Q: The target is a TetR/AcrR family transcriptional regulator from Bacillota: MPQDTRDKVVNALIELAEQNPEKSYFTFSEIAKQAGLSRQAIYKKHFSNVEDIIQYIRQTIMTPFLPLYESYEEGNGENPFCFFAKHMIPTLYDHRKWMKVLYTTAIDPFWSDYLSTFFTQWVVQNLEIDSKKLGIPKEMATEIVVRWINSLIEIWIIKEDPMPAEDFAKLFLNVISTPMDQFITPHSES

The starting design is a 63-residue minibinder: GKYKREVYRKFLLWLLDLYQEFLRFAKNGIEDGDLSEEDVEKDKKEAAEAKRLIKKTARKLAQ

Where do they meet?

A: The site is a mostly helical surface of the target, with aromatic, aliphatic and polar side chains. The binder lays its first helix along it. All structures and binding outcomes here are computed predictions, not measurements.

Q: With the starting binder as the working design, does alanine in place of its Phe11 favour binding or disfavour it?

A: The prediction strongly disfavours it. Phe11, on the first helix, rests against the target's Tyr69, Phe118 and Gln121. Alanine gives no reliable bound structure, probably because a methyl group cannot fill the ring's space.

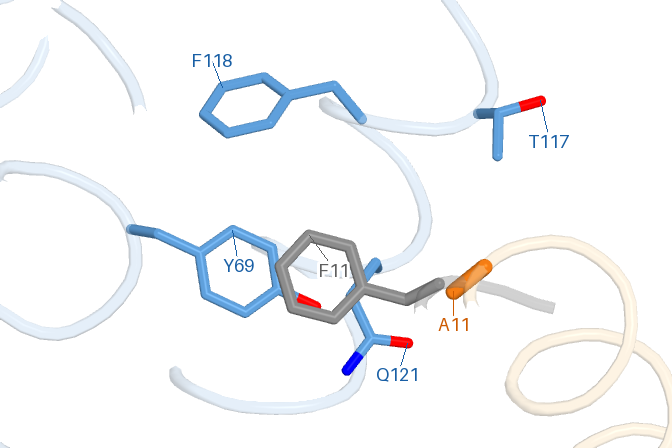
Alanine (orange) in place of binder Phe11 (gray), with target Tyr69, Thr117, Phe118 and Gln121 (blue). Only one of the repeated predictions is pictured each time, with dashes for its possible hydrogen bonds; a bond that most other predictions lack is treated as absent in the text.

Q: With tyrosine in place of Trp14, does the binder still hold on as well?

A: No, it is predicted to hold on less well. Further along that helix, Trp14 touches the target's Met62, Tyr114, Thr117 and Phe118 and hydrogen-bonds to Tyr114's backbone. Tyrosine keeps only the packing with Tyr114 and Phe118. The larger indole seems to fit better, though contacts also shift elsewhere.

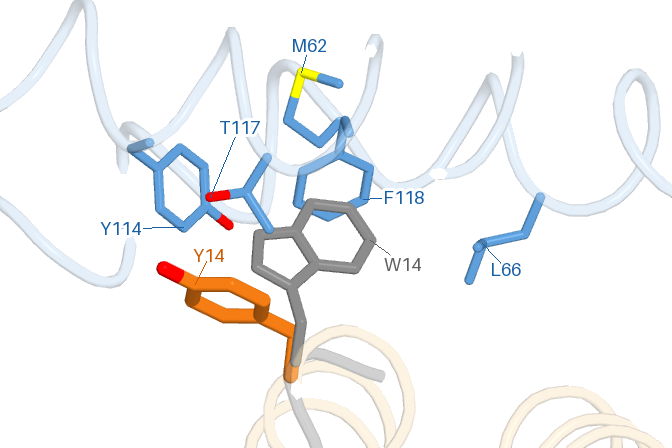
Tyrosine in place of binder Trp14, with target Met62, Tyr114, Thr117 and Phe118.

Q: Does leucine in place of Phe25 render the binder less effective?

A: No, predicted binding is about equal. Late in the first helix, leucine preserves the packing against the target's Phe47 and Tyr56 and the backbone hydrogen bond to its Arg6, though it no longer packs against that arginine. A ring appears dispensable here.

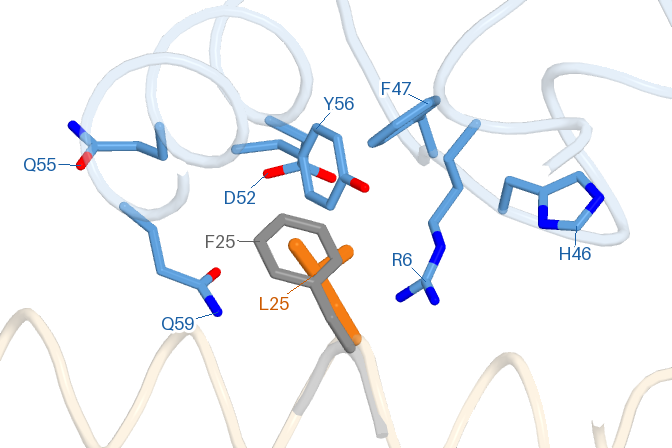
Leucine in place of binder Phe25, with target Arg6, Phe47 and Tyr56.

Q: Does tyrosine in place of the binder's Lys56 favour binding or disfavour it?

A: It disfavours predicted binding. Neither side chain at this second-helix position touches the target consistently, so the contacts leave the loss unexplained.

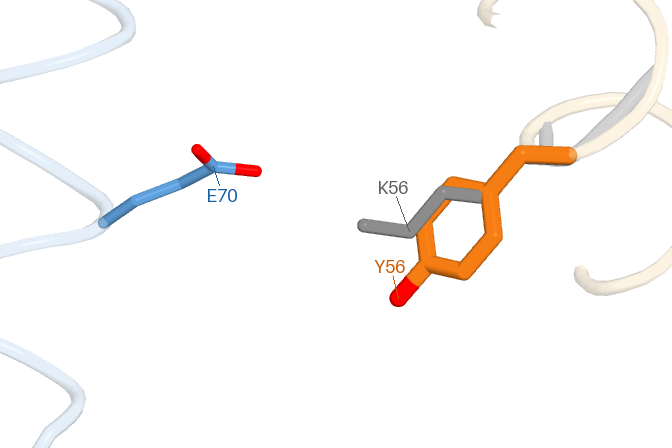
Tyrosine in place of binder Lys56, with target Glu70.

Q: Does the binder hold on as well with arginine in place of Asp32?

A: No, its modelled hold is weaker. Asp32, at the first helix's end, only grazes the target's Pro2, Lys45 and His46. Arginine reaches the target's Tyr43 and Lys44, hydrogen-bonding to Tyr43's backbone, while binder Leu15 and Tyr19 leave target Leu66. That loss, or a positive charge near lysines, may outweigh the gains.

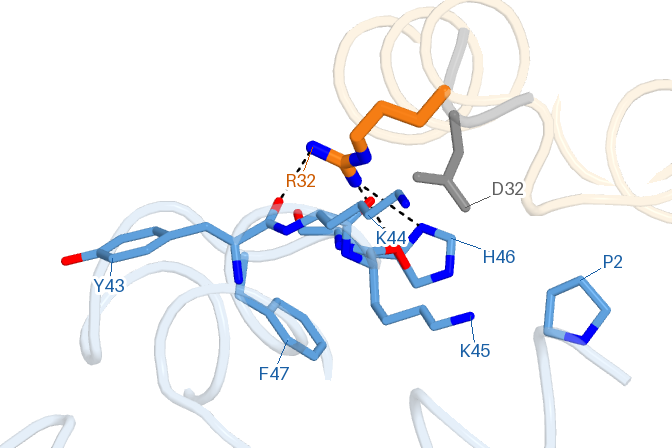
Arginine in place of binder Asp32, with target Tyr43, Lys44, Lys45 and His46.

Q: Is the binder less effective with lysine in place of Tyr3, threonine in place of Trp14 and isoleucine in place of Tyr19?

A: Yes, far less effective in the prediction, with no dependable placement on the target. Originally, Tyr3 meets the target's Glu139 and Thr142, Trp14 the patch around its Tyr114, and Tyr19 its Leu66. This trial cannot divide the blame among these first-helix replacements.

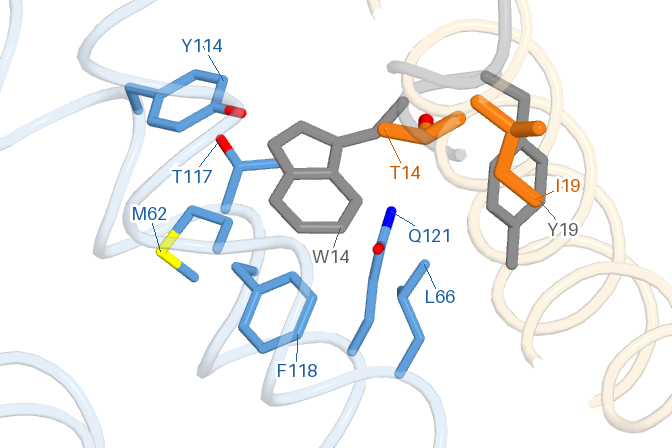
Threonine and isoleucine in place of binder Trp14 and Tyr19, with target Met62, Leu66, Tyr114 and Phe118.

Q: Does tryptophan in place of the binder's Phe11 favour binding or disfavour it?

A: It is predicted to disfavour it. Tryptophan still meets the target's Tyr69, Phe118 and Gln121, but binder Leu15 and Tyr19 lose target Leu66, and binder Leu35 loses target Pro2. The bulkier ring may shift the binder in a way that new contacts elsewhere do not repay.

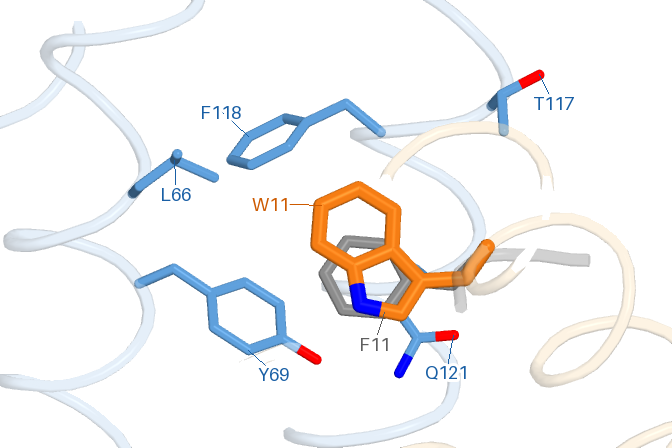
Tryptophan in place of binder Phe11, with target Leu66, Tyr69, Phe118 and Gln121.

Q: With threonine in place of Phe11, does the binder hold on as well?

A: No, it is expected to hold on far less well, and no trustworthy complex emerges. Small, polar threonine presumably cannot cover the target's Tyr69 and Phe118 as phenylalanine does.

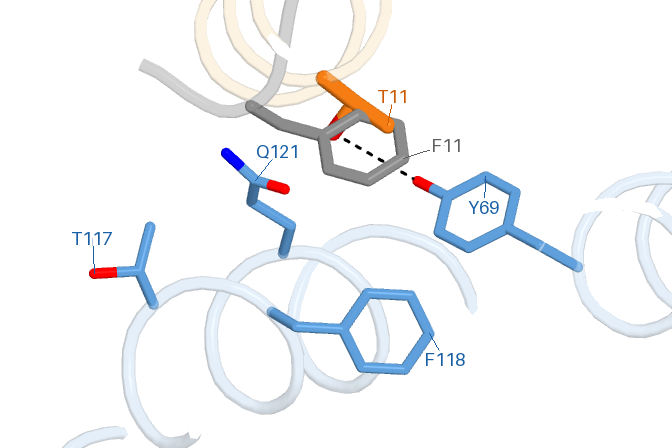
Threonine in place of binder Phe11, with target Tyr69, Phe118 and Gln121.

Q: Does serine in place of Tyr3 render the binder less effective?

A: Yes, predicted binding is far weaker, and the bound arrangement becomes uncertain. Tyr3 sets the start of the first helix against the target's Glu139 and Thr142. Serine keeps a hydroxyl but probably lacks the necessary reach and surface.

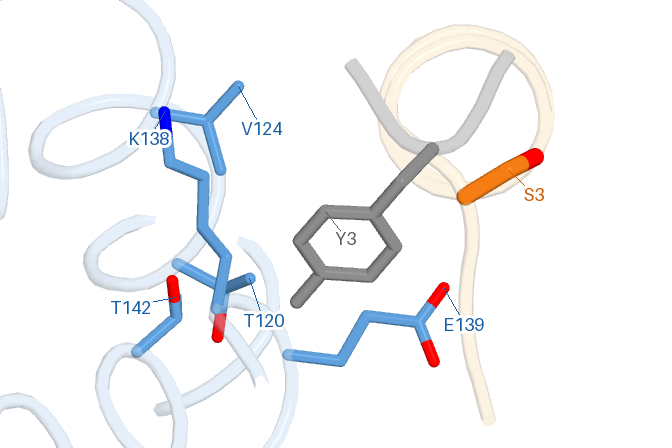
Serine in place of binder Tyr3, with target Glu139 and Thr142.

Q: Does isoleucine in place of the binder's Lys4 favour binding or disfavour it?

A: Neither, it seems from the prediction. Both lean on the target's Val124, suggesting that lysine's hydrocarbon stem already suffices. The working design is still the starting sequence.

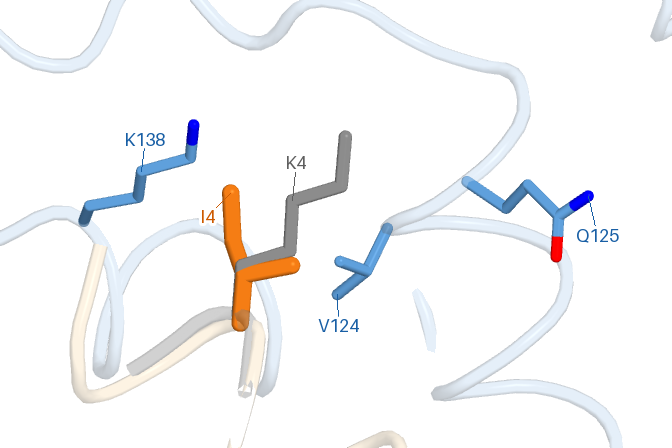
Isoleucine in place of binder Lys4, with target Val124, Gln125 and Lys138.

Q: Does the binder still hold on as well with glycine in place of Glu21?

A: Yes, and even better in the prediction, so this becomes the working design. Glu21, on the first helix, only brushes the target's Gln55, and glycine scarcely meets its Gln59. Binder Phe25 now reaches that Gln59 and binder Asn28 hydrogen-bonds to the backbone of target His46, although binder Leu15 leaves target Leu66. Glycine usually destabilises helices, but here it may let neighbours settle closer.

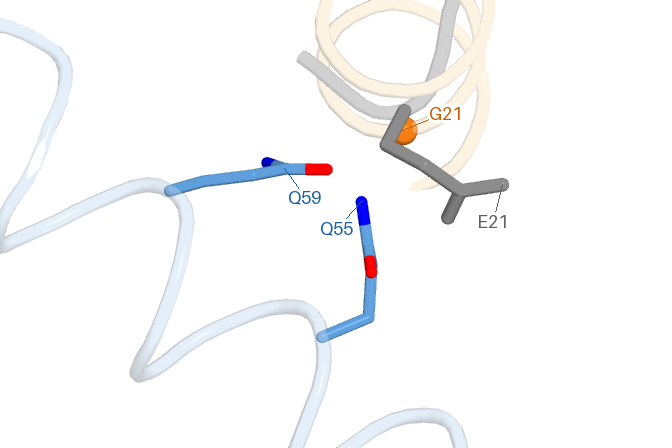
Glycine in place of binder Glu21, with target Gln55 and Gln59.

Q: Does proline in place of Asp43 render this binder less effective?

A: Yes, computed binding weakens, so Asp43 stays. Neither residue has a lasting target contact, but proline may distort the second helix and disturb the first. Among the losses are binder Arg24's salt bridge to target Asp52 and binder Asn28's new hydrogen bond.

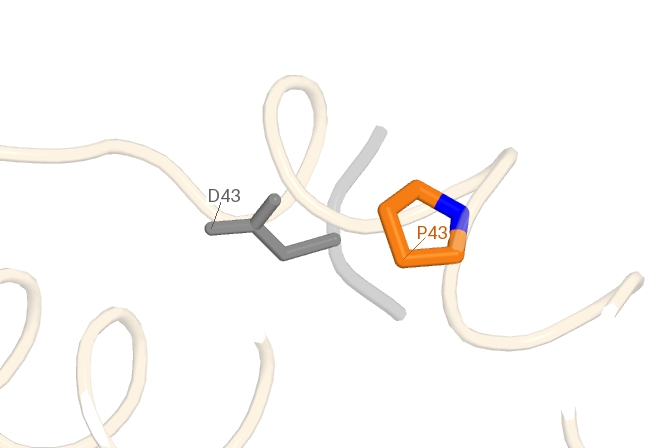
Proline in place of binder Asp43, with the old binder laid onto the new pose and no target residue near enough to draw.

Q: Does isoleucine in place of the binder's Phe22 favour binding or disfavour it?

A: It favours predicted binding and is kept. Phe22, on the first helix, lies against the target's Gln59 and Thr63. Isoleucine gives up Thr63 but stays on Gln59 and hydrogen-bonds to it through its own backbone. Binder Leu15 regains target Leu66, while binder Asn28 loses its hydrogen bond. The smaller side chain may seat the helix better.

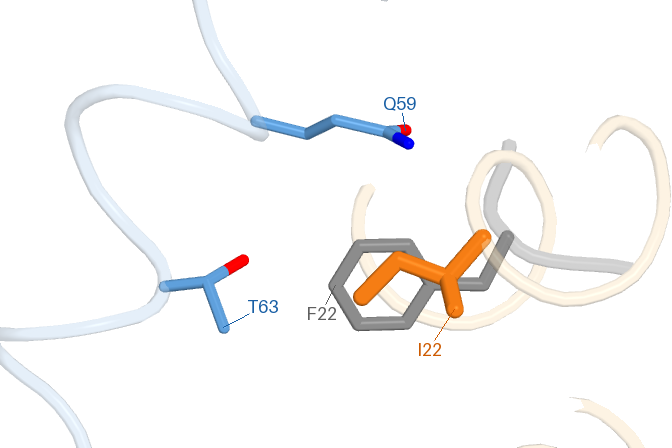
Isoleucine in place of binder Phe22, with target Gln59 and Thr63.

Q: With serine in place of Asp32, does the binder hold on as well as before?

A: Yes, its modelled hold improves, and serine joins the working design. By this stage Asp32 forms a salt bridge with the target's Lys45, whereas serine sits against its His46. Binder Asn28 recovers its bond to that histidine's backbone, binder Asp34 hydrogen-bonds to target Thr5, and binder Phe25 meets target Gln55. A compact residue seems to suit this target loop.

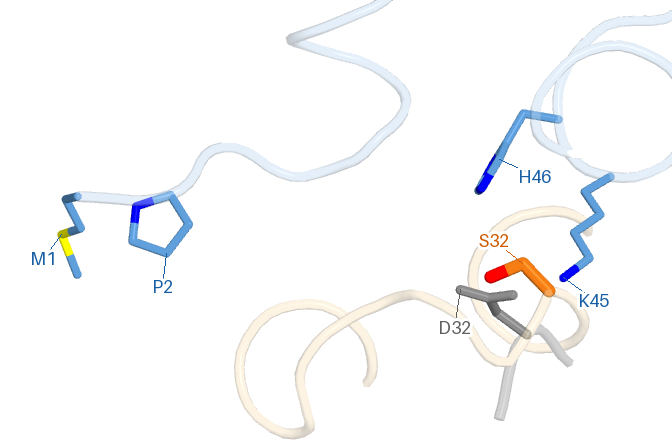
Serine in place of binder Asp32, with target Lys45 and His46.

Q: In this working design, does tryptophan in place of Phe11 render the binder less effective?

A: No, it is predicted to be about equally effective, and Phe11 stays. Both rings contact the target's Tyr69, Phe118 and Gln121. This time no contacts are lost elsewhere, which may explain why the earlier penalty disappears.

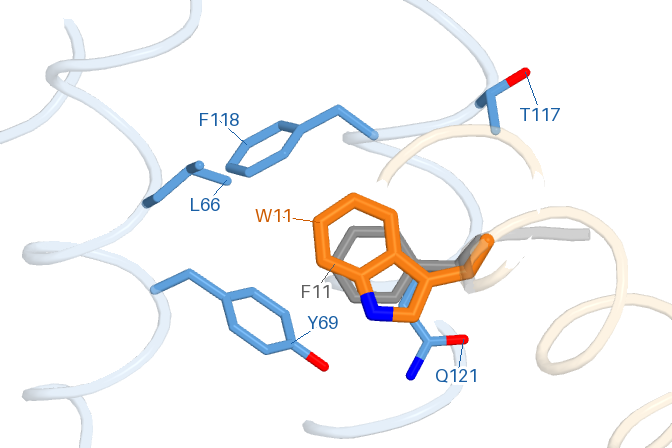
Tryptophan in place of binder Phe11, with target Tyr69, Thr117, Phe118 and Gln121.

Q: Is binding favoured or disfavoured when the binder has arginine in place of Glu6, lysine in place of Arg24 and glutamine in place of Asp39?

A: Favoured, by the prediction, and all three are kept. On the first helix, Glu6 has no steady partner, whereas arginine forms a salt bridge with target Glu139. Lys24 retains the bridge to target Asp52 and adds a hydrogen bond to target Gln55. On the second helix, glutamine removes a negative charge near target Asp4. Each could help, but none is tested alone.

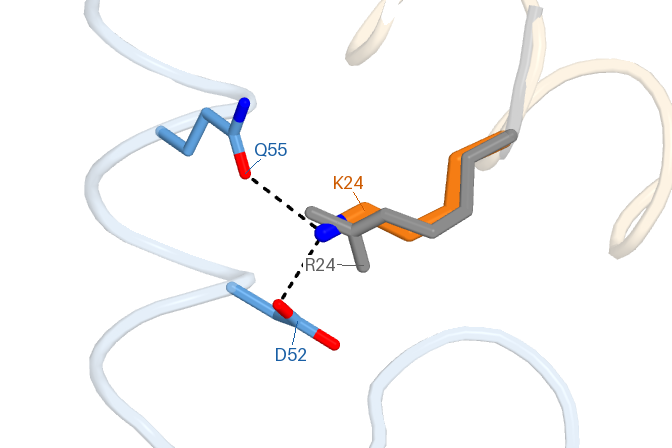
Lysine in place of binder Arg24, with target Asp52 and Gln55.

Q: Which design is best overall?

A: The binder carrying Arg6, Gly21, Ile22, Lys24, Ser32 and Gln39, which has a confidently modelled interface and is predicted to bind far better than the start: GKYKRRVYRKFLLWLLDLYQGILKFAKNGIESGDLSEEQVEKDKKEAAEAKRLIKKTARKLAQ

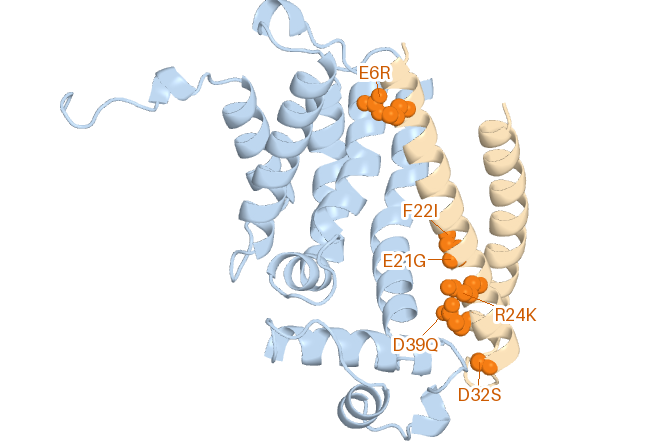
The whole final complex, with the target pale blue, the binder pale orange and side chains that differ from the start as orange spheres.

Q: What does this target want from a binder?

A: The predictions favour a helix anchored by large aromatics: Tyr3 against the target's Glu139 and Thr142, Phe11 against its Tyr69 and Phe118, and Trp14 against its Met62 and Tyr114. Binder position 25 accepts phenylalanine or leucine, and position 4 lysine or isoleucine.

They also favour compact binder residues, with Gly21 and Ile22 near target Gln59 and Ser32 near target His46. Positive charges facing the target's Glu139 and Asp52, with a neutral residue near its Asp4, are supported only as a group.

In the binder, they argue against small side chains at positions 3 and 11, tyrosine at 14 or 56, arginine at 32 and proline at 43. Tryptophan at 11 is at best tolerated, depending on the surrounding design.